# Substitutions in a minibinder against POP5

The target is ribonuclease P/MRP protein subunit POP5 from Microbotryomycetes.

Target sequence: MVRFKHRYLLLHLLFPAAVDLDPLRREANADQPPSAESTFTPPHLSESSLISLLRDSLSVNFGDIGAGEVGGTFSIKYLSPSTSTVIIRVSREHFRTLWAALTLLRKVGGQECVARVVHVSGTIRKTQHAAIAHDRTQILLSAARKRSAAARQRKREATKPVETGAEDEVVEKQLLASEEKIMAMEA

Starting binder sequence: QSKENFKKYIELLEKLSKMVRKTTSEKSMEKVIDLILERNNPAGDGFNSDKELKMLQELIEELEKEIDQ

This is the structural model for those sequences.
């Protein structure tokens, strides 16, 4: 096919309530009681709720005509709440308007949220590769944060390090599950 | 701190949305969309709340100039 009729938007949702983006600063605060941010649970997201959010954003920001033209032309192809990753398929003619509506989102699942489009492609295969790489990065970053937190706790308690074999197995299962789910999505 | 910058960023998104809703012509709307997407095209740095806040402030200033014209 020479020309693609759709675009796939790979979206990452950033929740400010999960904001400790500096591992060194987190180490400095390890002795303090956990805050709400350190126990942050991503909101439950459904495809239907996300579609409704996007249609509302389109209507509010671009009017009923814009919402009518764009709102029926997109679908959610992949949704991973644990990695905050979404893939949206949208018509080629309307993907820029949908992208703008995504950028203007301020809340997802009742939580303040910044939505970023991190990859755009005309083919499902390129989108799948980008999504696997993105989810892998998020899974590995989460595991690194857990190891850093555990090391600080063991240092305070003067205990020996826990064997890492079980942690590596959990991470490997997460990576395989992510790849399987992404590769199973339909065009 | 970065959490406060995220809150300011969210507040600026509300202001940007209000400005977008004031746009009444198709040509102006296309220009607004172009400006929004230009600022939301990351250079691969990930999300830096200080940098993103500054870029959003610049977008709002540029859009205010377009509306005043």
């Amino acid at each position: 096919m020479v020309r693609f009729k759709h675009r796939y938007l790979l979206l990452h949702l950033l929740f400010p309530a999960a904001v400790d983006l500096d591992p060194l600063r987190r180490e400095a605060n390890a002795d303090q009681p956990p805050s709400a941010e350190s126990t942050f649970t991503p909101p439950h997201l459904s495809e239907s709720s996300l579609i409704s959010l996007l249609r509302d954003s389109l209507s509010v920001n671009f009017g009923d005509i814009g919402a009518g033209e764009v709102g029926g032309t997109f679908s959610i192809k992949y949704l991973s709440p644990s990695t905050s990753t979404v893939i949206i398929r949208v018509s080629r003619e309307h993907f820029r308007t949908l992208w703008a509506a995504l950028t203007l989102l301020r809340k997802v699942g009742g939580q303040e949220c910044v939505a970023r489009v991190v990859h755009v492609s005309g083919t499902i295969r390129k989108t799948q590769h980008a999504a696997i790489a993105h989810d892998r990065t998020q899974i590995l970053l989460s595991a690194a944060r857990k190891r850093s937190a555990a090391a600080r706790q063991r240092k305070r308690e003067a205990t020996k390090p826990v064997e890492t074999g079980a942690e590596d197995e959990v991470v490997e299962k997460q990576l395989l599950a992510s790849e399987e789910k992404i590769m199973a999505m339909e065009a | 701190q970065s959490k406060e910058n995220f809150k300011k960023y969210i507040e600026l998104l509300e202001k940007l949305s209000k400005m977008v809703r004031k746009t009444t012509s198709e040509k102006s709307m296309e220009k607004v969309i172009d400006l929004i997407l230009e600022r939301n095209n990351p250079a691969g740095d990930g999300f830096n709340s200080d940098k993103e806040l500054k870029m959003l402030q610049e977008l709002i200033e540029e859009l205010e100039k377009e509306i005043d014209q």

All structures and changes in binding described here are computer predictions, not laboratory measurements.

## Round 1: F6L, I36V, F47N

Q: How does the starting binder respond to F6L, I36V and F47N?

A: The modelled interface deteriorates, so the starting binder remains the best design so far. Leu6 keeps the target's Pro16 but trades Leu21 for Val114, while Val36 preserves the packing on Ala100 and Thr103. Asn47 loses the phenylalanine's contacts with target Leu14 and Arg116, a plausible cost of replacing a large ring with a small polar group.

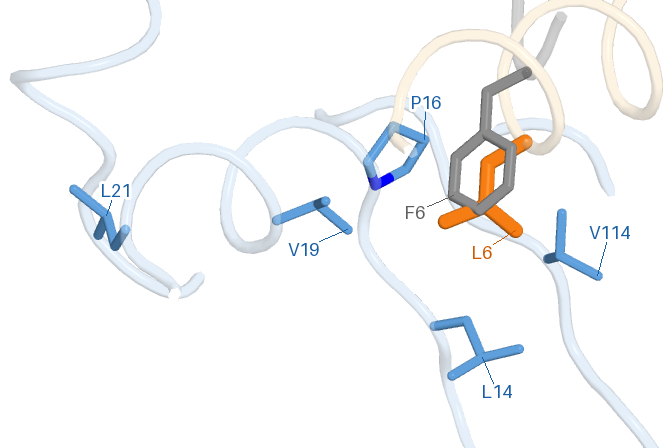
F6L near target Pro16, Leu21 and Val114, with the old side chain gray, the new one orange and target residues blue. Each close-up shows one of several predicted models, with close polar atoms joined by dashes; the text counts only contacts that most of the models share.

## Round 2: L13M, V20I, L37M

Q: What comes of the hydrophobic exchanges L13M, V20I and L37M?

A: They make the modelled interface deteriorate and are dropped. Met13 adds target Thr103 and Leu104 to its Arg106 contact, and Met37 keeps Arg96 and Trp99. However, Ile20 trades target Phe62 for Leu104, and the binder's Ile10 and Ile33 lose Arg106 and Ala100, respectively. Shape may matter here as well as hydrophobicity.

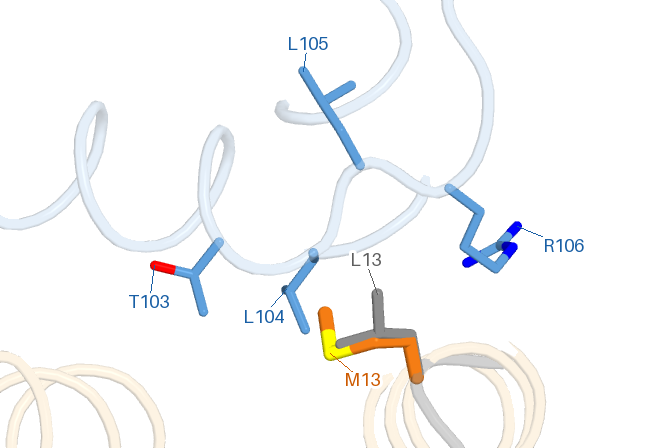
L13M beside target Thr103, Leu104 and Arg106.

## Round 3: K3N, L16Y, I36N

Q: What happens with K3N, L16Y and I36N?

A: The modelled interface deteriorates sharply, leaving no reliable placement, and all are discarded. Binder Lys3 originally forms a salt bridge with target Glu37, Leu16 rests on Leu104, and Ile36 covers Ala100 and Thr103. Polar asparagine probably suits that last patch poorly, though any of these substitutions could be responsible.

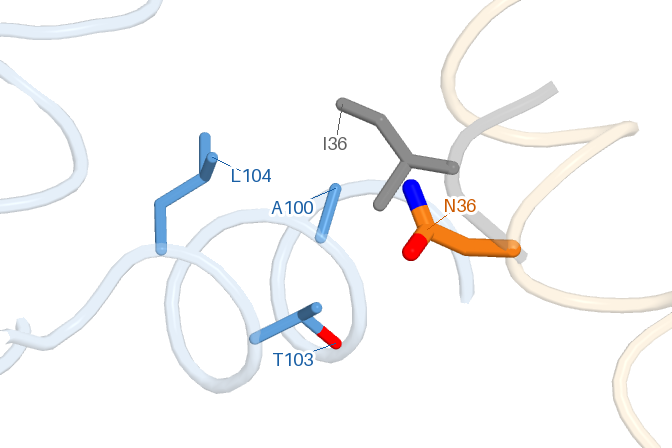
I36N near target Ala100, Thr103 and Leu104.

## Round 4: D34Y, G46K, E52N

Q: How do D34Y, G46K and E52N affect the complex?

A: A large deterioration of the modelled interface rules them out, and the binder's position becomes uncertain. The acids that paired with target Arg96 and Arg116, Asp34 and Glu52, are both gone. Replacing the loop's Gly46 with lysine may also bring repulsion near Arg116.

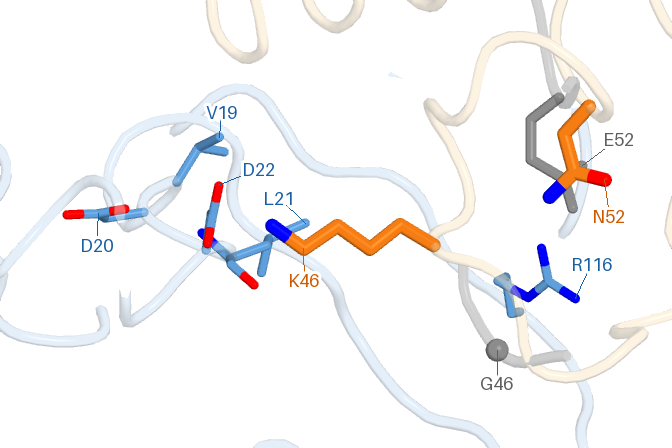
G46K and E52N, overlaid on the earlier design's pose, near target Asp20, Asp22 and Arg116.

## Round 5: K7E, E14F, R21I

Q: What do K7E, E14F and R21I do along the first helix?

A: The modelled interface deteriorates severely, with no dependable pose, so none is kept. Binder Lys7 originally grazes target Glu112, Glu14 lies against Arg106, and Arg21 against Val60. Putting an acid near Glu112 while removing one beside Arg106 may spoil the charge match.

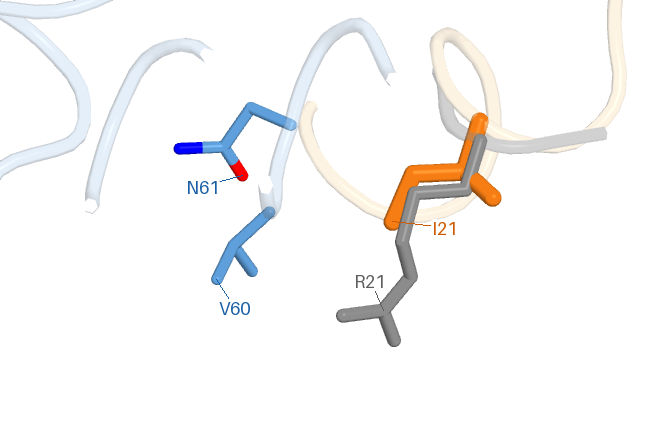
R21I beside target Val60 and Asn61.

## Round 6: L13Q, V20M, D34E

Q: What follows from L13Q, V20M and D34E?

A: The modelled interface deteriorates greatly, the docking is uncertain, and the set is dropped. Binder position 13 turns polar where leucine met target Arg106, and position 20 lengthens where valine met Asn61 and Phe62. Glu34 retains the charge that paired with Arg96 but has a longer reach. Their separate effects are unknown.

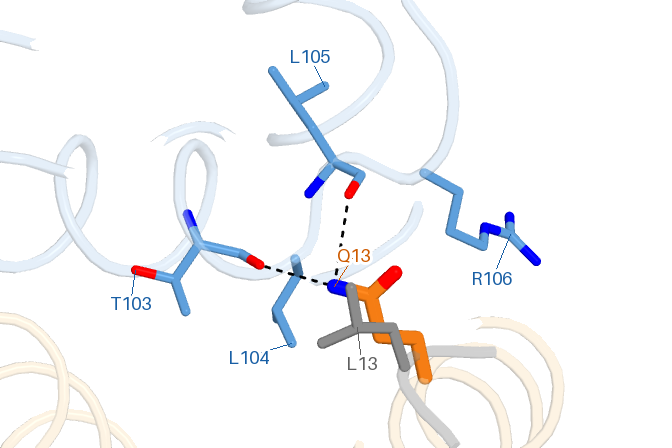
L13Q near target Thr103, Leu104 and Arg106.

## Round 7: F6R, F47L, E52K

Q: How does the binder fare with F6R, F47L and E52K?

A: Its modelled interface deteriorates steeply and no convincing pose emerges, so these are discarded. The binder gives up the rings that covered target Pro16 and Leu21 (Phe6) and Leu14 and Arg116 (Phe47). Lys52 reverses the charge of a salt-bridge partner of Arg116, probably turning attraction into repulsion.

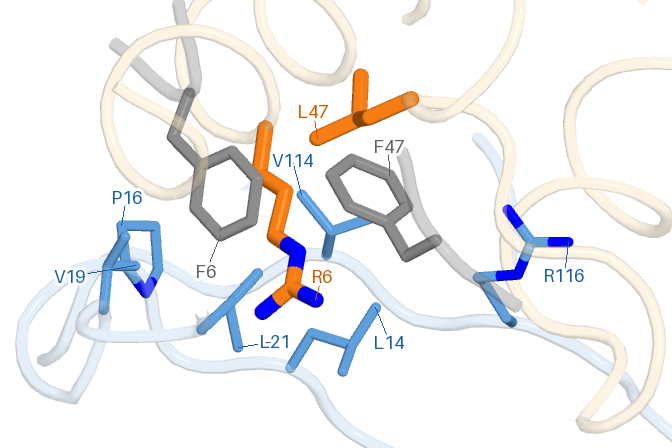
F6R and F47L, overlaid on the earlier design's pose, near target Leu14, Pro16, Leu21 and Arg116.

## Round 8: L13S, R21S, E52Q

Q: What is the effect of L13S, R21S and E52Q?

A: The modelled interface deteriorates markedly, and none carries forward. Ser13 still touches target Arg106, but Ser21 only brushes Val60 and Asn61, and neutral Gln52 loses the salt bridge to Arg116. Binder Ile10 also shifts from Arg106 to Glu112. Thinner packing and the missing charge pair may both contribute.

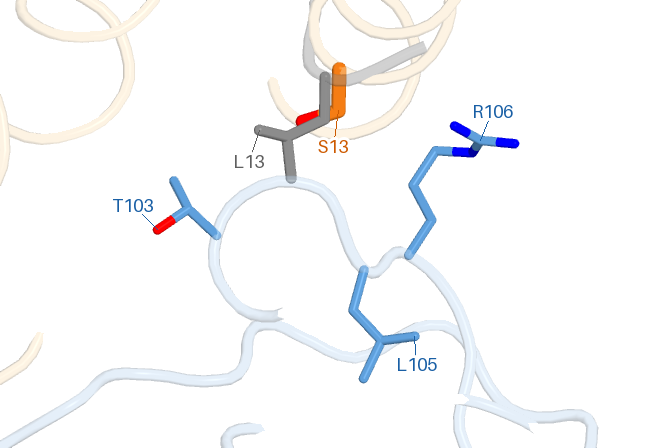
L13S beside target Thr103, Leu105 and Arg106.

## Round 9: E14D, S17N, P42L

Q: Where do E14D, S17N and P42L lead?

A: The modelled interface deteriorates, so the starting binder stays. Asp14 gains a salt bridge with target Arg106, and Leu42 reaches Trp99, Val117 and Val118, where proline only skimmed Val117. But Asn17 exchanges serine's hydrogen bond to Asn61 for one to the Leu104 backbone, and binder Val20 loses Phe62. Loosening around Asn61 and Phe62 may outweigh the gains.

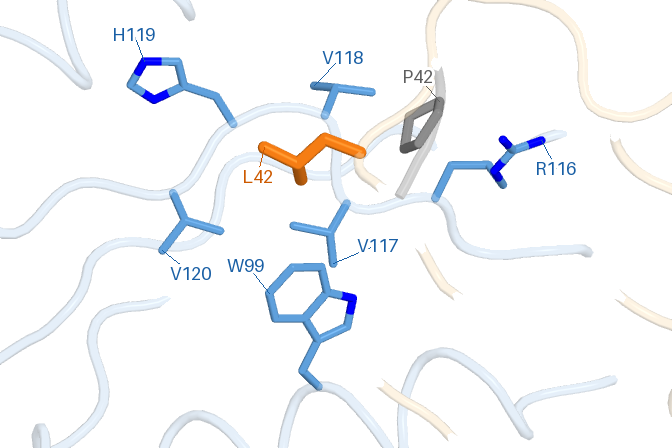
P42L beside target Trp99, Val117 and Val118.

## Round 10: K3E, E14I, F47I

Q: What results from K3E, E14I and F47I?

A: The modelled interface deteriorates heavily, the placement is unreliable, and all are dropped. Binder Glu3 could repel target Glu37, formerly lysine's partner. Ile14 offers Arg106 no opposite charge, and Ile47 lacks the flat ring that lay on Leu14 and Arg116.

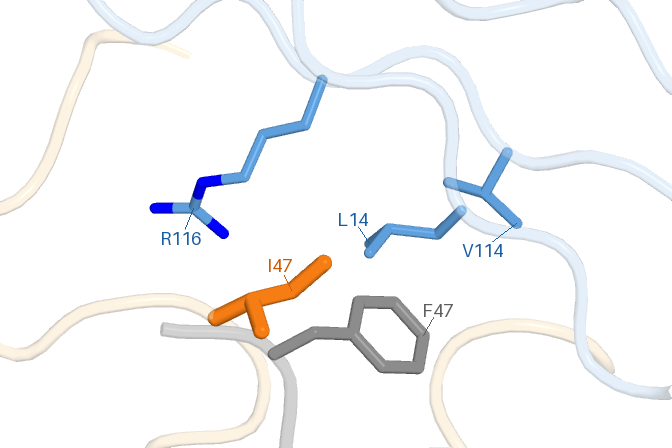
F47I near target Leu14, Val114 and Arg116.

## Round 11: S17T, V20Y, D34W

Q: How are the larger side chains of S17T, V20Y and D34W received?

A: They cause a major deterioration of the modelled interface, with no trustworthy pose, and are not kept. Extra bulk may crowd target Asn61, which hydrogen-bonds to the original Ser17 and, with Phe62, packs against Val20. Binder Trp34 also cannot reproduce the salt bridge to Arg96.

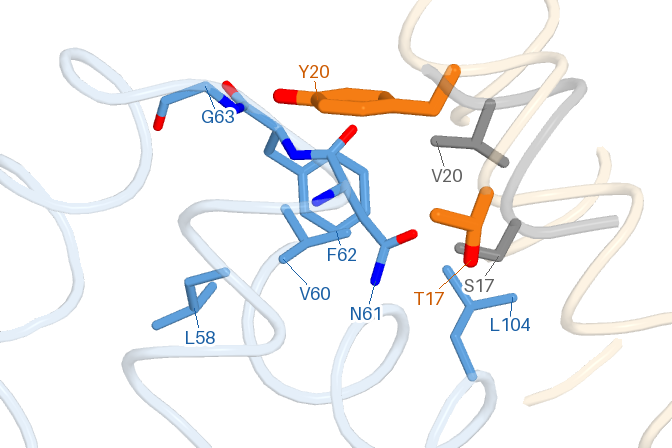
V20Y and S17T, overlaid on the earlier design's pose, near target Asn61, Phe62 and Leu104.

## Round 12: I10Q, L37I, N41K

Q: What changes with I10Q, L37I and N41K?

A: The modelled interface improves greatly, making this the best design so far. Gln10 keeps the packing on target Arg106 and adds a hydrogen bond to its backbone, which isoleucine's side chain cannot make. Ile37 retains Arg96 and Trp99 and gains Ala100, while position 41 has no stable contact before or after.

Elsewhere, binder Phe6 gains Glu112, Arg21 gains Asn61 and Asn40 gains Arg116, although Leu13 and Glu14 leave Arg106 and Leu16 leaves Leu104. The binder seems to settle differently, and no single substitution can be credited.

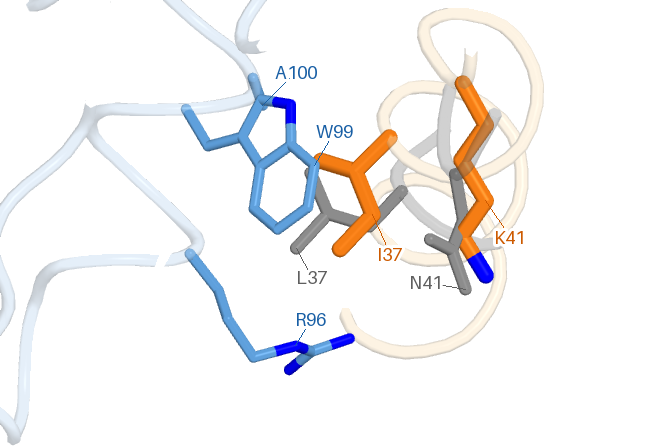
L37I and N41K near target Arg96, Trp99 and Ala100.

## Round 13: S2N, Q10W, D34Y

Q: How do S2N, Q10W and D34Y fare on this background?

A: The modelled interface deteriorates, so the round 12 design stays. Trp10 spreads over target Pro16, Arg106 and Glu112 through Val114, hydrogen-bonding to the backbone of Cys113 instead of Arg106. Asn2 merely grazes Arg25. Tyr34 loses the Arg96 salt bridge and binder Asn40 loses its packing on Arg116, costs that the broad ring may fail to offset.

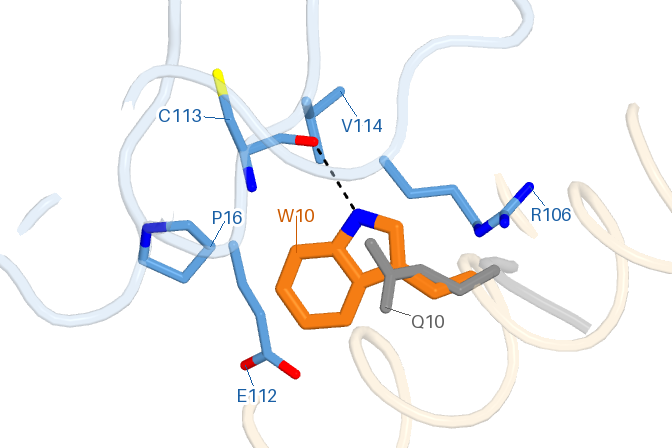
Q10W among target Pro16, Arg106, Glu112, Cys113 and Val114.

## Round 14: S2M, P42M, N48D

Q: What do S2M, P42M and N48D bring?

A: The modelled interface improves, and all join the best design so far. Their own contacts do not explain this: Met2 only brushes target Asp20, and neither Met42 nor Asp48 touches the target consistently. The effect may be indirect, since binder Phe6 gains Ala17 and Leu13 and Glu14 return to Arg106, though Ile36 loses Leu104.

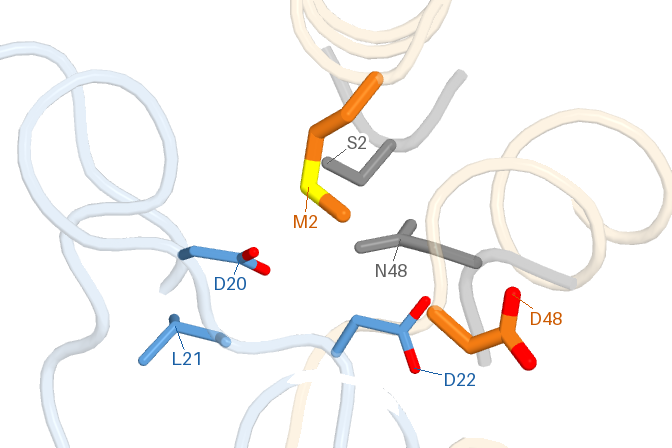
S2M and N48D near target Asp20, Leu21 and Asp22.

## Round 15: E14I, N40D, F47I

Q: What happens when E14I, N40D and F47I are combined?

A: The modelled interface deteriorates sharply, and the round 14 design stays. Ile14 still packs on target Arg106 but loses the salt bridge. Ile47 lets go of Pro16 and Val114, which the phenylalanine now covers, and binder Asp45 leaves His12.

Asp40 keeps hydrogen bonds to target Trp99 and Thr103 and gains a salt bridge with Arg116, but loses asparagine's bonds to the Ala115 and Val117 backbone. Unlike an amide, a carboxylate cannot donate a hydrogen bond, which may account for that loss.

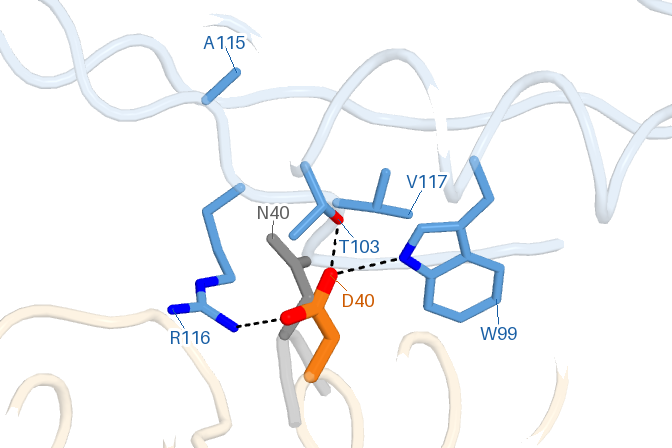
N40D among target Trp99, Thr103, Ala115, Arg116 and Val117.

## Round 16: L13K, N40D, D48E

Q: How does N40D fare alongside L13K and D48E?

A: The modelled interface deteriorates substantially, and the set is dropped. Lys13 adds hydrogen bonds to the target backbone at Thr103 and Leu105, and Glu48 reaches Arg25. Yet Asp40 again loses the Ala115 and Val117 bonds, along with the one to Thr103, and binder Phe6 slips off Ala17 and Val114. The repeated loss suggests that position 40 needs its amide, though N40D is never tested alone.

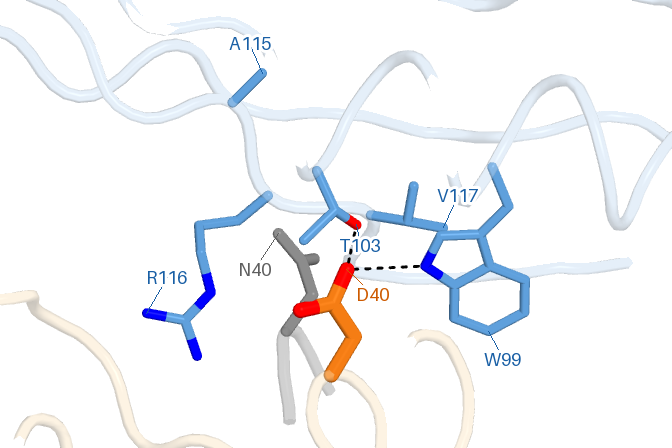
N40D with target Trp99, Thr103, Ala115, Arg116 and Val117.

## The final design

The round 14 design is the best overall, carrying S2M, I10Q, L37I, N41K, P42M and N48D. Its modelled interface is confidently predicted and much improved over the start.

Final binder sequence: QMKENFKKYQELLEKLSKMVRKTTSEKSMEKVIDLIIERNKMAGDGFDSDKELKMLQELIEELEKEIDQ

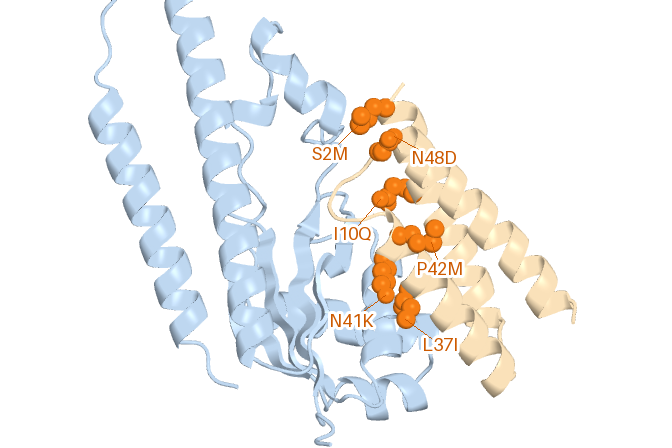
The final complex, with the target pale blue, the binder pale orange and side chains that differ from the start as orange spheres.

## What the predictions favor against POP5

Because substitutions come in groups, each preference is an inference. The predictions favor aliphatic side chains at binder positions 20, 33, 36 and 37, covering target Phe62, Ala100 and their neighbors, with leucines at 13 and 16 against Arg106 and Leu104. They favor phenylalanines at binder positions 6 and 47, over target Pro16 and Val114.

Among the binder's polar residues, they favor Gln10 against target Arg106, a small Ser17 bonding to Asn61, and a long Arg21 over Val60. Binder Asn40 links target Trp99 and Thr103 to the Ala115 and Val117 backbone, while loop residue Asp45 bonds to His12 and His134. The binder's acids Glu14, Asp34 and Glu52 pair with target Arg106, Arg96 and Arg116, respectively.

The predictions argue against removing those acids, replacing either phenylalanine, enlarging binder positions 17 and 20, or turning Asn40 into aspartate. Extra contacts at one position offer no assurance of a better modelled interface when established ones are lost elsewhere.